The target was Ladderlectin-like, from Percomorphaceae (the sequence may be one domain of the protein).

Target sequence: MFAGCTTGWTQFNGKCYIYEPRSMTYAEAEKNCQNKGANLASVHSDEEYKHLQNVVYQATNANGQAWIGGSDCQQKGVWFWSDGTTFDYAKWCRGQPDNFGGNQGCAYMNYGDYDCLDWDDGICATLFPSVCIKRP

Starting minibinder sequence: GLSPEEKLRKLERDFKLYEEQNDELRRALREERGRDPAAAAEIESQLAITTPNVRFVAQALQRLEQDYGMSGNPAYQALSEKVEAFLAQ

A model of the two together, with the target as the first chain:
């Protein structure tokens, strides 16, 4: 492998990341990432999450909410990453995921309540921007 | 876990987000209708997909009342009224 990421993508720890500013449902966002050869971002460490937050901040000059690739829609409480990597790390805000009301199953970053910029579970039909990840 | 008041505040945030998204989509639809039929159709599709989100907030409010007895809480009453008004339009 000769080059890092293509134009518009940022490289971290051997992976390429790009912010998608268009607000979409979780499913639309994952499809959009797949059309770019990517998936919604998975997160496996504090360092990866800090990079993800930097990607959003650099694109928007704000700590905006964005879809990431986590979902438990197949079975509540059993979380998967859409890129097929193991769900071996989580950074939920306090009290999350709570699935209150019974209709939340998709993870987004930068929750924003209690000054928490970590994860919440949301209704998958919510319109958020997103971050895509691909392996080189 | 979250307290009943914290759950209510999350629902207030959720409703405000869904209301803002609905308003943005309706505004965009007015701009694209007659100009770009394909863009207008995509916006109409997103409205149809996202409109049920407010119903989910209404369901969660009912659950909050069932679990915690919030009907006397002014913030609950205010949010419930806003959600009902949105759904009635």
């Amino acid at each position: 492998m000769f080059a890092g990421c293509t134009t518009g993508w940022t490289q971290f720890n051997g992976k390429c990341y790009i912010y998608e500013p268009r607000s979409m449902t979780y499913a639309e966002a994952e499809k959009n990432c797949q059309n770019k050869g990517a998936n919604l971002a998975s997160v496996h460490s504090d360092e990866e999450y800090k990079h993800l937050q930097n990607v959003v901040y650099q694109a928007t000059n704000a700590n905006g909410q964005a879809w990431i690739g986590g979902s438990d829609c197949q079975q509540k409480g059993v979380w998967f990453w859409s890129d097929g990597t193991t769900f071996d790390y989580a950074k939920w805000c306090r009290g999350q995921p709570d699935n209150f009301g019974g209709n939340q199953g998709c993870a987004y970053m930068n929750y924003g309540d209690y000054d928490c910029l970590d994860w919440d579970d949301g209704i998958c039909a919510t319109l958020f921007p997103s971050v895509c990840i691909k392996r080189p | 876990g979250l307290s009943p008041e914290e759950k209510l505040r999350k629902l207030e945030r959720d409703f405000k987000l869904y209301e803002e998204q609905n308003d943005e989509l309706r505004r965009a639809l007015r701009e694209e209708r007659g100009r770009d039929p394909a863009a207008a159709a995509e916006i109409e599709s997103q409205l149809a997909i996202t409109t049920p989100n407010v119903r989910f907030v209404a369901q969660a409010l009912q659950r909050l009342e069932q679990d915690y007895g919030m009907s006397g809480n002014p913030a609950y009453q205010a949010l419930s009224e806003k959600v009902e008004a949105f759904l009635a339009q």

All structures and binding outcomes described here were predicted by computation, not measured.

## Trial 1: Position 13

R13I, made in the starting design, was predicted to diminish binding. In the binder's first helix, R13 had hydrogen-bonded to the backbone of target Y111 and rested against target Y111 and D113. Isoleucine kept only the contact with D113. Arginine offers both reach and hydrogen-bond donors, and a short, nonpolar side chain probably served this polar loop less well. The starting design remained the working design.

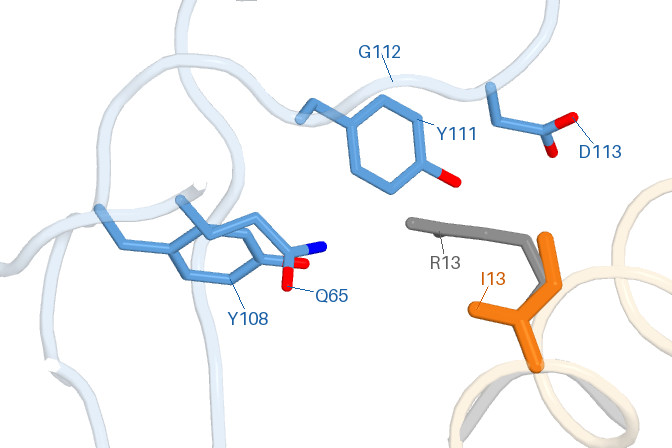
R13I near target Y111 and D113, with the old side chain in gray, the new one in orange and target residues in blue. Each close-up shows one of several predicted models, with close polar atoms joined by dashes; the text follows the consensus of the predictions, so the two can differ.

## Trial 2: Positions 6, 21 and 63

E6S+Q21G+R63M gave a large predicted loss and was discarded. In the first helix, serine gave up the salt bridge from E6 to target R94 and only grazed target Y114. Glycine removed the hydrogen bond from Q21 to the backbone of target L127. In the second helix, R63 had lain against target F100, whereas methionine met target G101.

The loss could not be assigned to a single change. Polar anchors disappeared at widely separated points on the first helix, and glycine also tends to destabilize helices.

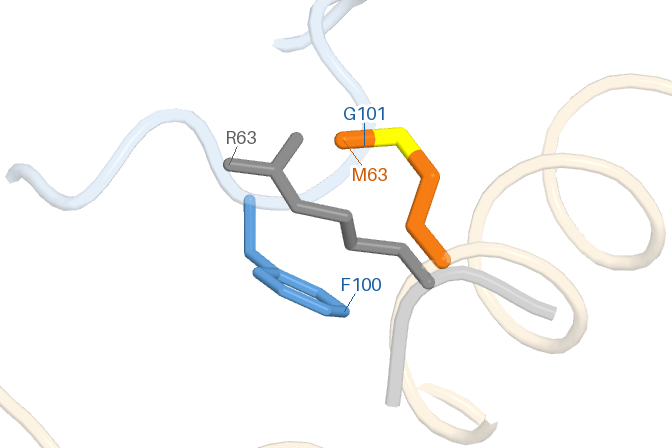
R63M beside target F100 and G101.

## Trial 3: Positions 6 and 59

E6Y+Q59T made a poorer predicted binder and was not kept. Y6 preserved the contact with target Y114 and formed a hydrogen bond to target Q96, but a neutral ring could not replace the salt bridge to target R94. In the second helix, the shorter T59 lost the hydrogen bond that glutamine had made to target N103. Either change could have been responsible, although both trials that removed the charge at binder position 6 had now fared badly.

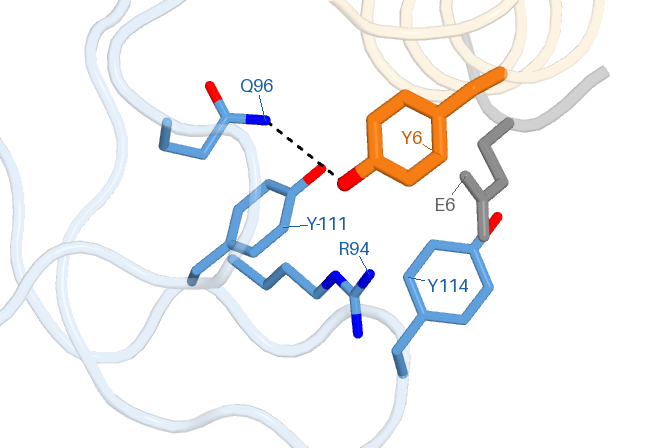
E6Y among target R94, Q96, Y111 and Y114.

## Trial 4: Positions 6, 10 and 56

With E6M+K10V+F56H, the predicted loss was large, and the variant was dropped. It could not be placed reliably on the target, so only the old contacts offered clues. Binder K10 had formed salt bridges with target D98, D120 and D121, hydrogen-bonded to target Q96 and Q104, and leaned on target Y111. E6 had paired with target R94, and F56 had covered target N103 and I123.

Valine can neither reach as far as lysine nor balance a cluster of negative charges. That made K10V a plausible cause, though the other changes may have contributed.

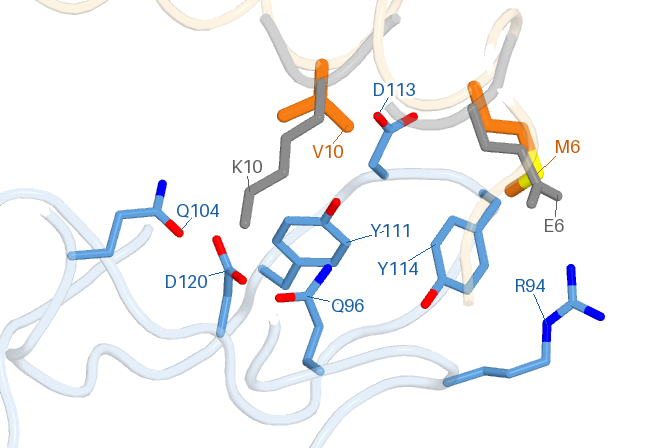
K10V and E6M with target R94, Q96, Q104, Y114 and D120.

## Trial 5: Positions 13, 49 and 64

R13I+I49L+L64I brought a predicted loss and was set aside. I13 again touched target D113 without bonding to the backbone of target Y111. The second-helix changes were conservative: L49, like isoleucine, made only glancing contacts around target T25 and A125, and I64 stayed against target F100. Since R13I had been unfavorable alone, it was probably enough to explain the result.

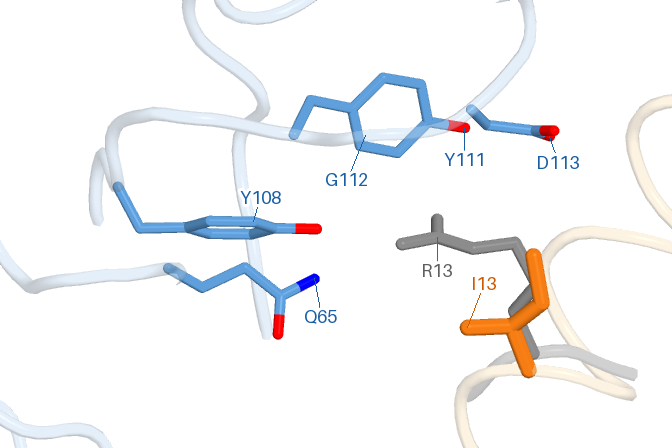
R13I with target Y108, Y111 and D113.

## Trial 6: Position 14

D14F was predicted to boost binding. The aspartate, in the first helix, had only brushed target Q104, while phenylalanine settled against target Y108 and T126. Elsewhere, binder L11 gained contact with target F100 and I49 with target A125, and binder Q46 traded its hydrogen bond to target E28 for one to the backbone of target S23.

The ring probably filled underused space beside an aromatic residue. Removing a negative charge near target D120 may also have helped. The D14F variant became the working design.

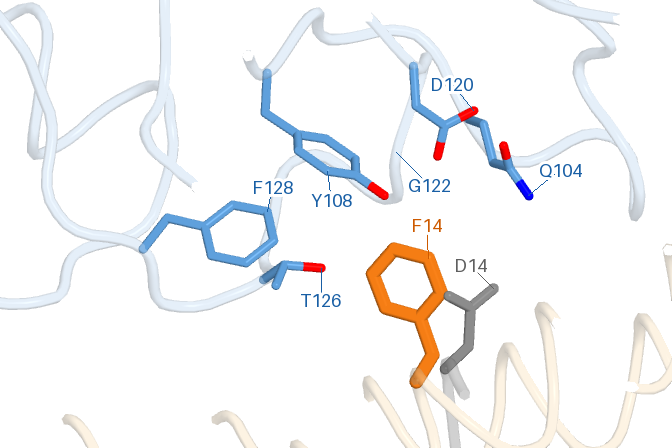
D14F among target Q104, Y108, D120 and T126.

## Trial 7: Position 45

S45R left predicted binding about the same. Serine at this second-helix position had made no lasting contact with the target, and arginine reached out to form a salt bridge with target E28. Such a pair can be worth little if it is exposed, because both charges are already well solvated by water. The working design kept its serine.

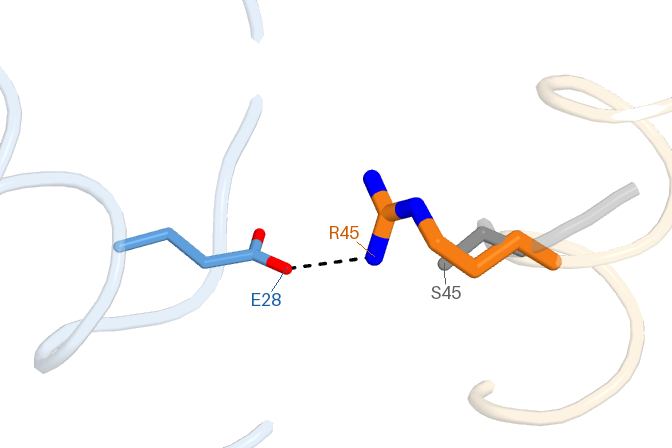
S45R and target E28.

## Trial 8: Positions 11, 16 and 45

L11A+K16A+S45R produced neither a clear predicted gain nor a loss, and was not adopted. A11 still touched target F100, as leucine had, and binder K10 now met that ring too. Position 16 made no persistent target contact as either lysine or alanine, and R45 again paired with target E28. The result suggested that the long side chains at binder positions 11 and 16 were dispensable.

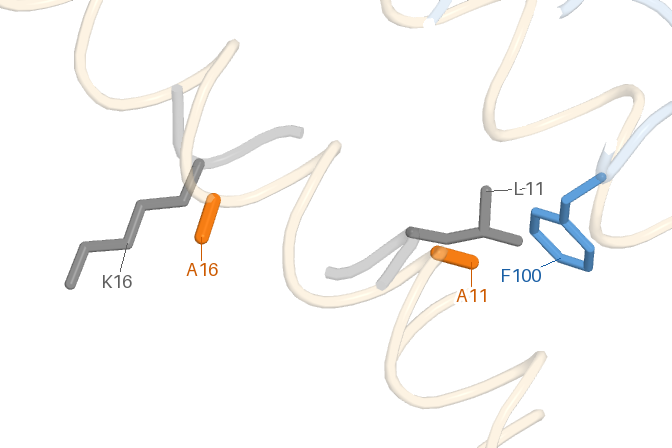
L11A and K16A, shown with target F100.

## Trial 9: Positions 11, 46 and 56

L11A+Q46L+F56E was about as good a predicted binder as the working design, which stayed in place. A11 remained against target F100. L46 exchanged glutamine's hydrogen bond to the backbone of target S23 for a nonpolar contact with target L127. E56 lay against target N103 and I123, as phenylalanine had, and added a hydrogen bond to N103.

An aromatic ring thus seemed unnecessary at binder position 56. The methylene groups of glutamate can supply some packing while its tip remains available to polar partners.

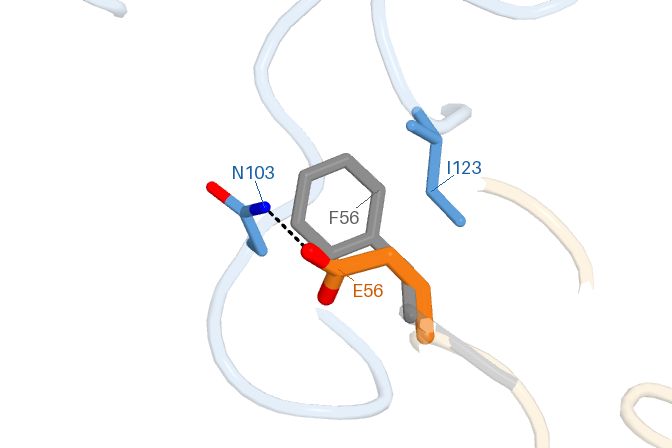
F56E beside target N103 and I123.

## Trial 10: Positions 45, 46 and 60

Predicted binding held steady with S45R+Q46L+A60Y, and the changes were not carried forward. R45 paired with target E28, and L46 met target L127 instead of bonding to target S23. In the second helix, A60 had touched only target F100. Tyrosine spread across target F100, G101, Q104 and I123 and hydrogen-bonded to the backbone of target N103. The loop evidently had room for a large ring, but broader contact did not yield a better prediction in this combination.

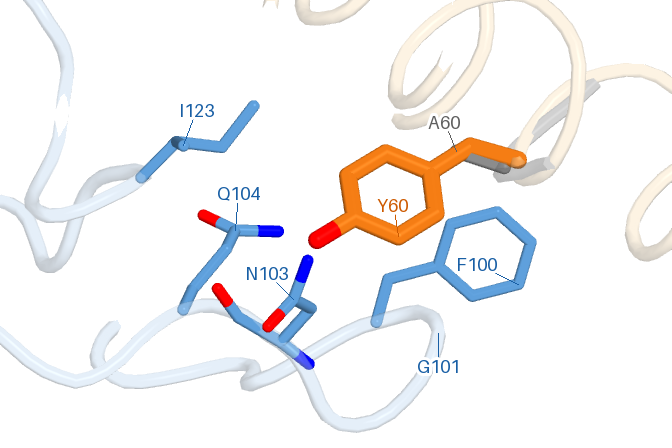
A60Y against target F100, G101, N103, Q104 and I123.

## Trial 11: Positions 46 and 60

Q46L+A60Y was predicted to diminish binding and was rejected. L46 lost the hydrogen bond to target S23 and only skimmed target E28, while binder I49 slipped off target A125 and L127. Y60 lay against target F100 and G101 and bonded to the backbone of F100.

This variant differed from the previous one only in lacking S45R. The salt bridge to target E28 may therefore have steadied this stretch of the second helix, even though it had brought no gain alone.

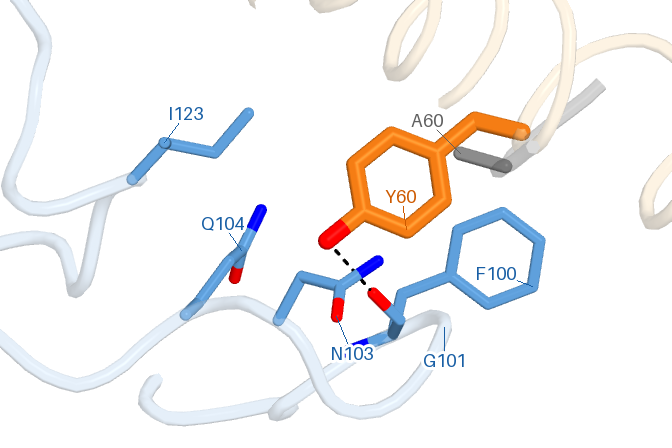
A60Y with target F100, G101 and N103.

## Trial 12: Positions 45 and 52

S45R+P52M delivered a predicted gain and became the working design, together with the earlier D14F. R45 made its usual salt bridge to target E28. P52 had made no sustained target contact, and methionine only brushed target A125. Elsewhere, binder R13 gained a salt bridge to target D113.

Since S45R alone had been neutral, the comparison pointed to P52M, at least in the presence of R45. Its faint contact hardly explained the gain. Proline lacks the backbone NH needed for helical hydrogen bonding, so replacing it may have made the second helix more regular.

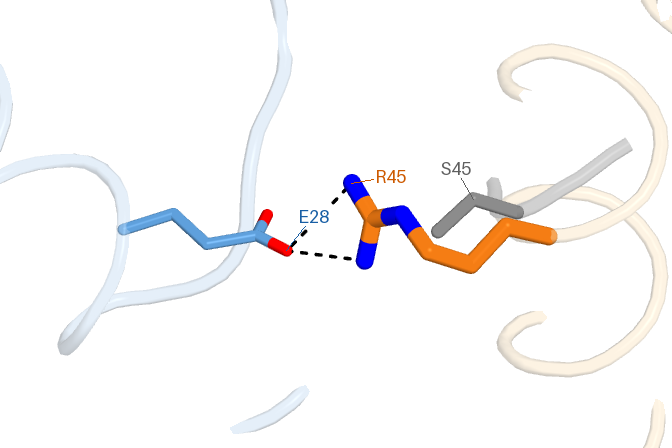
S45R facing target E28.

## Trial 13: Positions 56 and 60

F56E+A60Y made no clear difference to predicted binding and was not retained. E56 hydrogen-bonded to target N103 but lost phenylalanine's packing against N103 and I123. Y60 reached beyond alanine's contact with target F100 to cover much of that loop and I123, bonding to the backbone of target G102, N103 and Q104. The pair moved an aromatic ring one turn along the helix, and what was added at one position may have offset what was lost at the other.

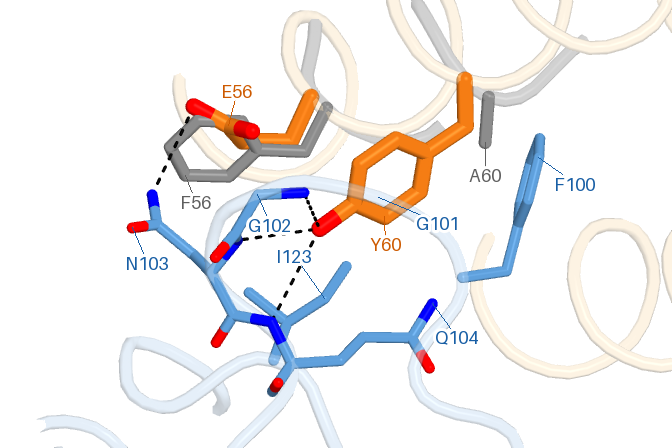
A60Y and F56E beside the target loop from F100 to Q104, and target I123.

## Trial 14: Positions 9, 45 and 46

R9I+R45V+Q46E was a poorer predicted binder, so the working design stood. In the first helix, R9 had formed a salt bridge with target D113 and lain against target Y114, whereas isoleucine scarcely reached D113. V45 lost the salt bridge to target E28. E46 only grazed target S23 and L127, without glutamine's backbone hydrogen bond.

Together, these changes removed positive charge and added negative charge opposite acidic parts of the target. That was a likely source of the loss, although their separate effects were unknown.

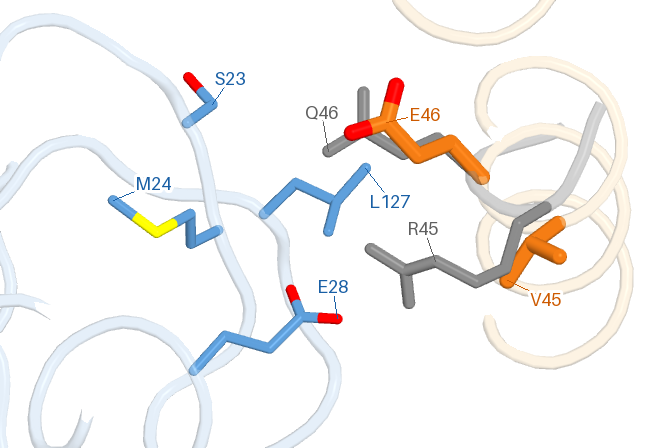
Q46E and R45V near target S23, E28 and L127.

## Trial 15: Positions 11 and 46

L11A+Q46L had little effect on predicted binding and was not taken up. A11 kept leucine's contact with target F100, and binder K10 again moved against the ring while L64 left it. L46 retained the contact with target L127 but could not hydrogen-bond to target S23. That bond appeared dispensable here, with R45 anchoring the helix next door.

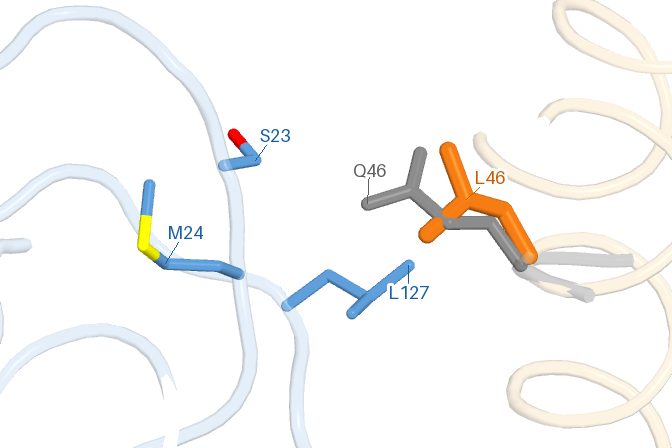
Q46L near target S23, M24 and L127.

## Trial 16: Positions 9, 17 and 49

A large predicted loss followed R9F+L17Y+I49Q, and the variant was discarded. F9 touched target D113 but lost the salt bridge and the contact with target Y114. In the first helix, Y17 kept leucine's contact with target F128, reached target T126 and bonded to the backbone of target L127. Q49 stayed against target T25 and L127 but lost A125, and binder Y18 came away from target I123.

A nonpolar ring beside aspartate and a polar amide on a largely nonpolar patch were both plausible mismatches. The tyrosine's own effect could not be separated from theirs.

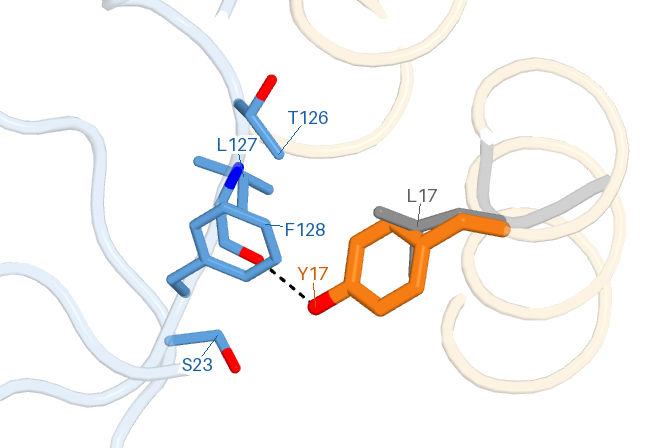
L17Y beside target T126, L127 and F128.

## Trial 17: Positions 11, 56 and 60

L11A+F56E+A60Y was predicted to boost binding, and all three changes entered the working design. A11 only lightly touched target F100, where leucine had made fuller contact. E56 kept phenylalanine's contact with target I123 but not N103, and Y60 took alanine's place against F100. Binder K7 and L64 left F100, while K10 came to rest against it and target D98.

F56E+A60Y had been neutral on the same background, so L11A made the difference here, despite showing no benefit in other combinations. Trimming position 11 may have let F100 fit better between binder K10 and Y60. That remained an inference, particularly as Y60 touched less of the target than in trial 13.

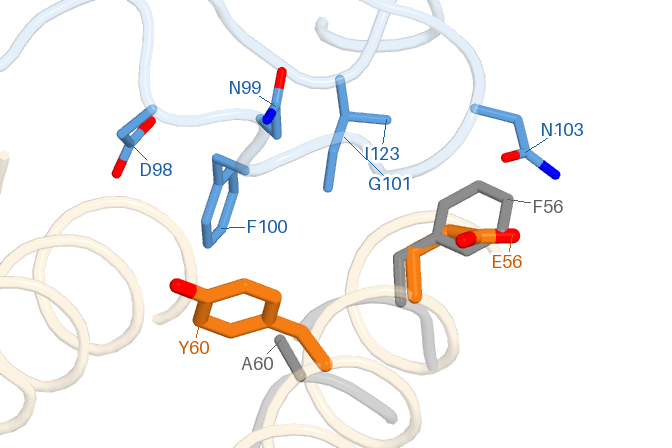
A60Y and F56E near target F100, N103 and I123.

## Trial 18: Positions 10, 21 and 56

K10F+Q21M+E56I was a far poorer predicted binder and was not kept. No dependable binding arrangement emerged, leaving the new contacts unknown. The changes removed the salt bridges from binder K10 to target D98, D120 and D121, the hydrogen bond from Q21 to the backbone of target L127, and the glutamate beside target I123.

As in trial 4, a nonpolar residue at position 10 coincided with the loss of a defined complex. This supported a central role for lysine, although both trials also altered position 56 and another polar contact.

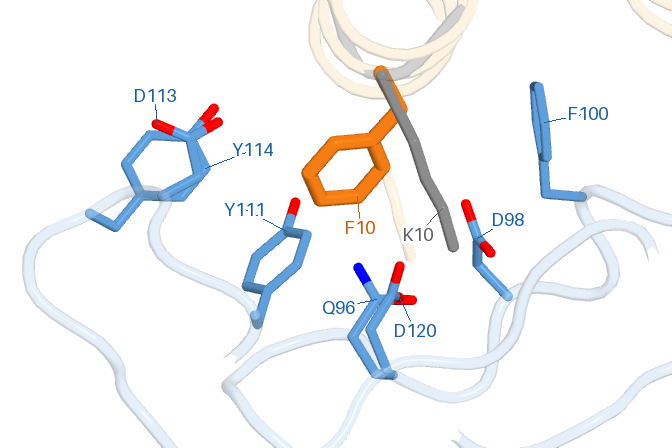
K10F laid onto the earlier design's pose, among target Q96, D98, F100 and D120.

## The resulting design

The best design came from trial 17 and carried L11A+D14F+S45R+P52M+F56E+A60Y. It was a far better predicted binder than the starting design, and its interface was modelled with confidence.

Final sequence: GLSPEEKLRKAERFFKLYEEQNDELRRALREERGRDPAAAAEIERQLAITTMNVREVAQYLQRLEQDYGMSGNPAYQALSEKVEAFLAQ

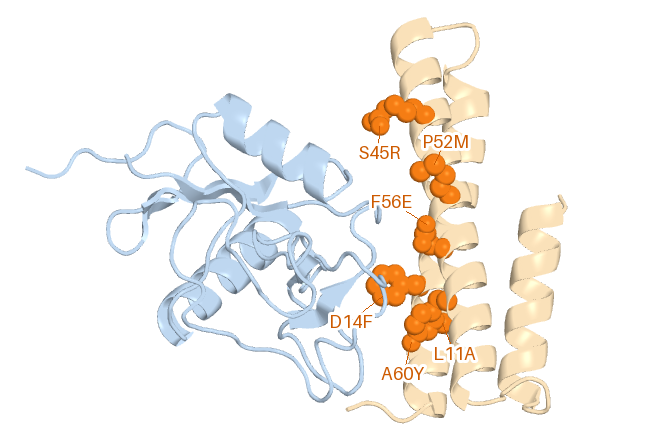
The whole final complex, with the target in pale blue, the binder in pale orange and side chains that differ from the start as orange spheres.

## What the predictions favored

On the first helix, the predictions favored complementary charges: binder K10 in the cluster of target D98, D120 and D121, R9 and R13 beside target D113, and E6 opposite target R94. Only position 13 was tested alone, but every variant that neutralized any of these residues was a poorer predicted binder. Farther along, an aromatic side chain at position 14, against target Y108, was preferred to aspartate. Binder L17 and Y18 covered target F128, I123 and T126, and Q21 bonded to the backbone of target L127.

On the second helix, the best design used R45 opposite target E28, nonpolar I49 against target T25, A125 and L127, and the amide of N53, never varied, to bond to the backbone of A125. Methionine was favored over proline at position 52 when R45 was present. Around target F100 and I123, a small residue at position 11, glutamate at 56 and tyrosine at 60 brought a predicted gain as a set.

The predictions argued against placing nonpolar side chains opposite the target's aspartates, giving up the backbone hydrogen bonds of R13 and Q21, or leaving an acid at position 14. They also cautioned against adding bulk merely to touch more of the target, since the broadest contacts made by Y60 came with no predicted gain.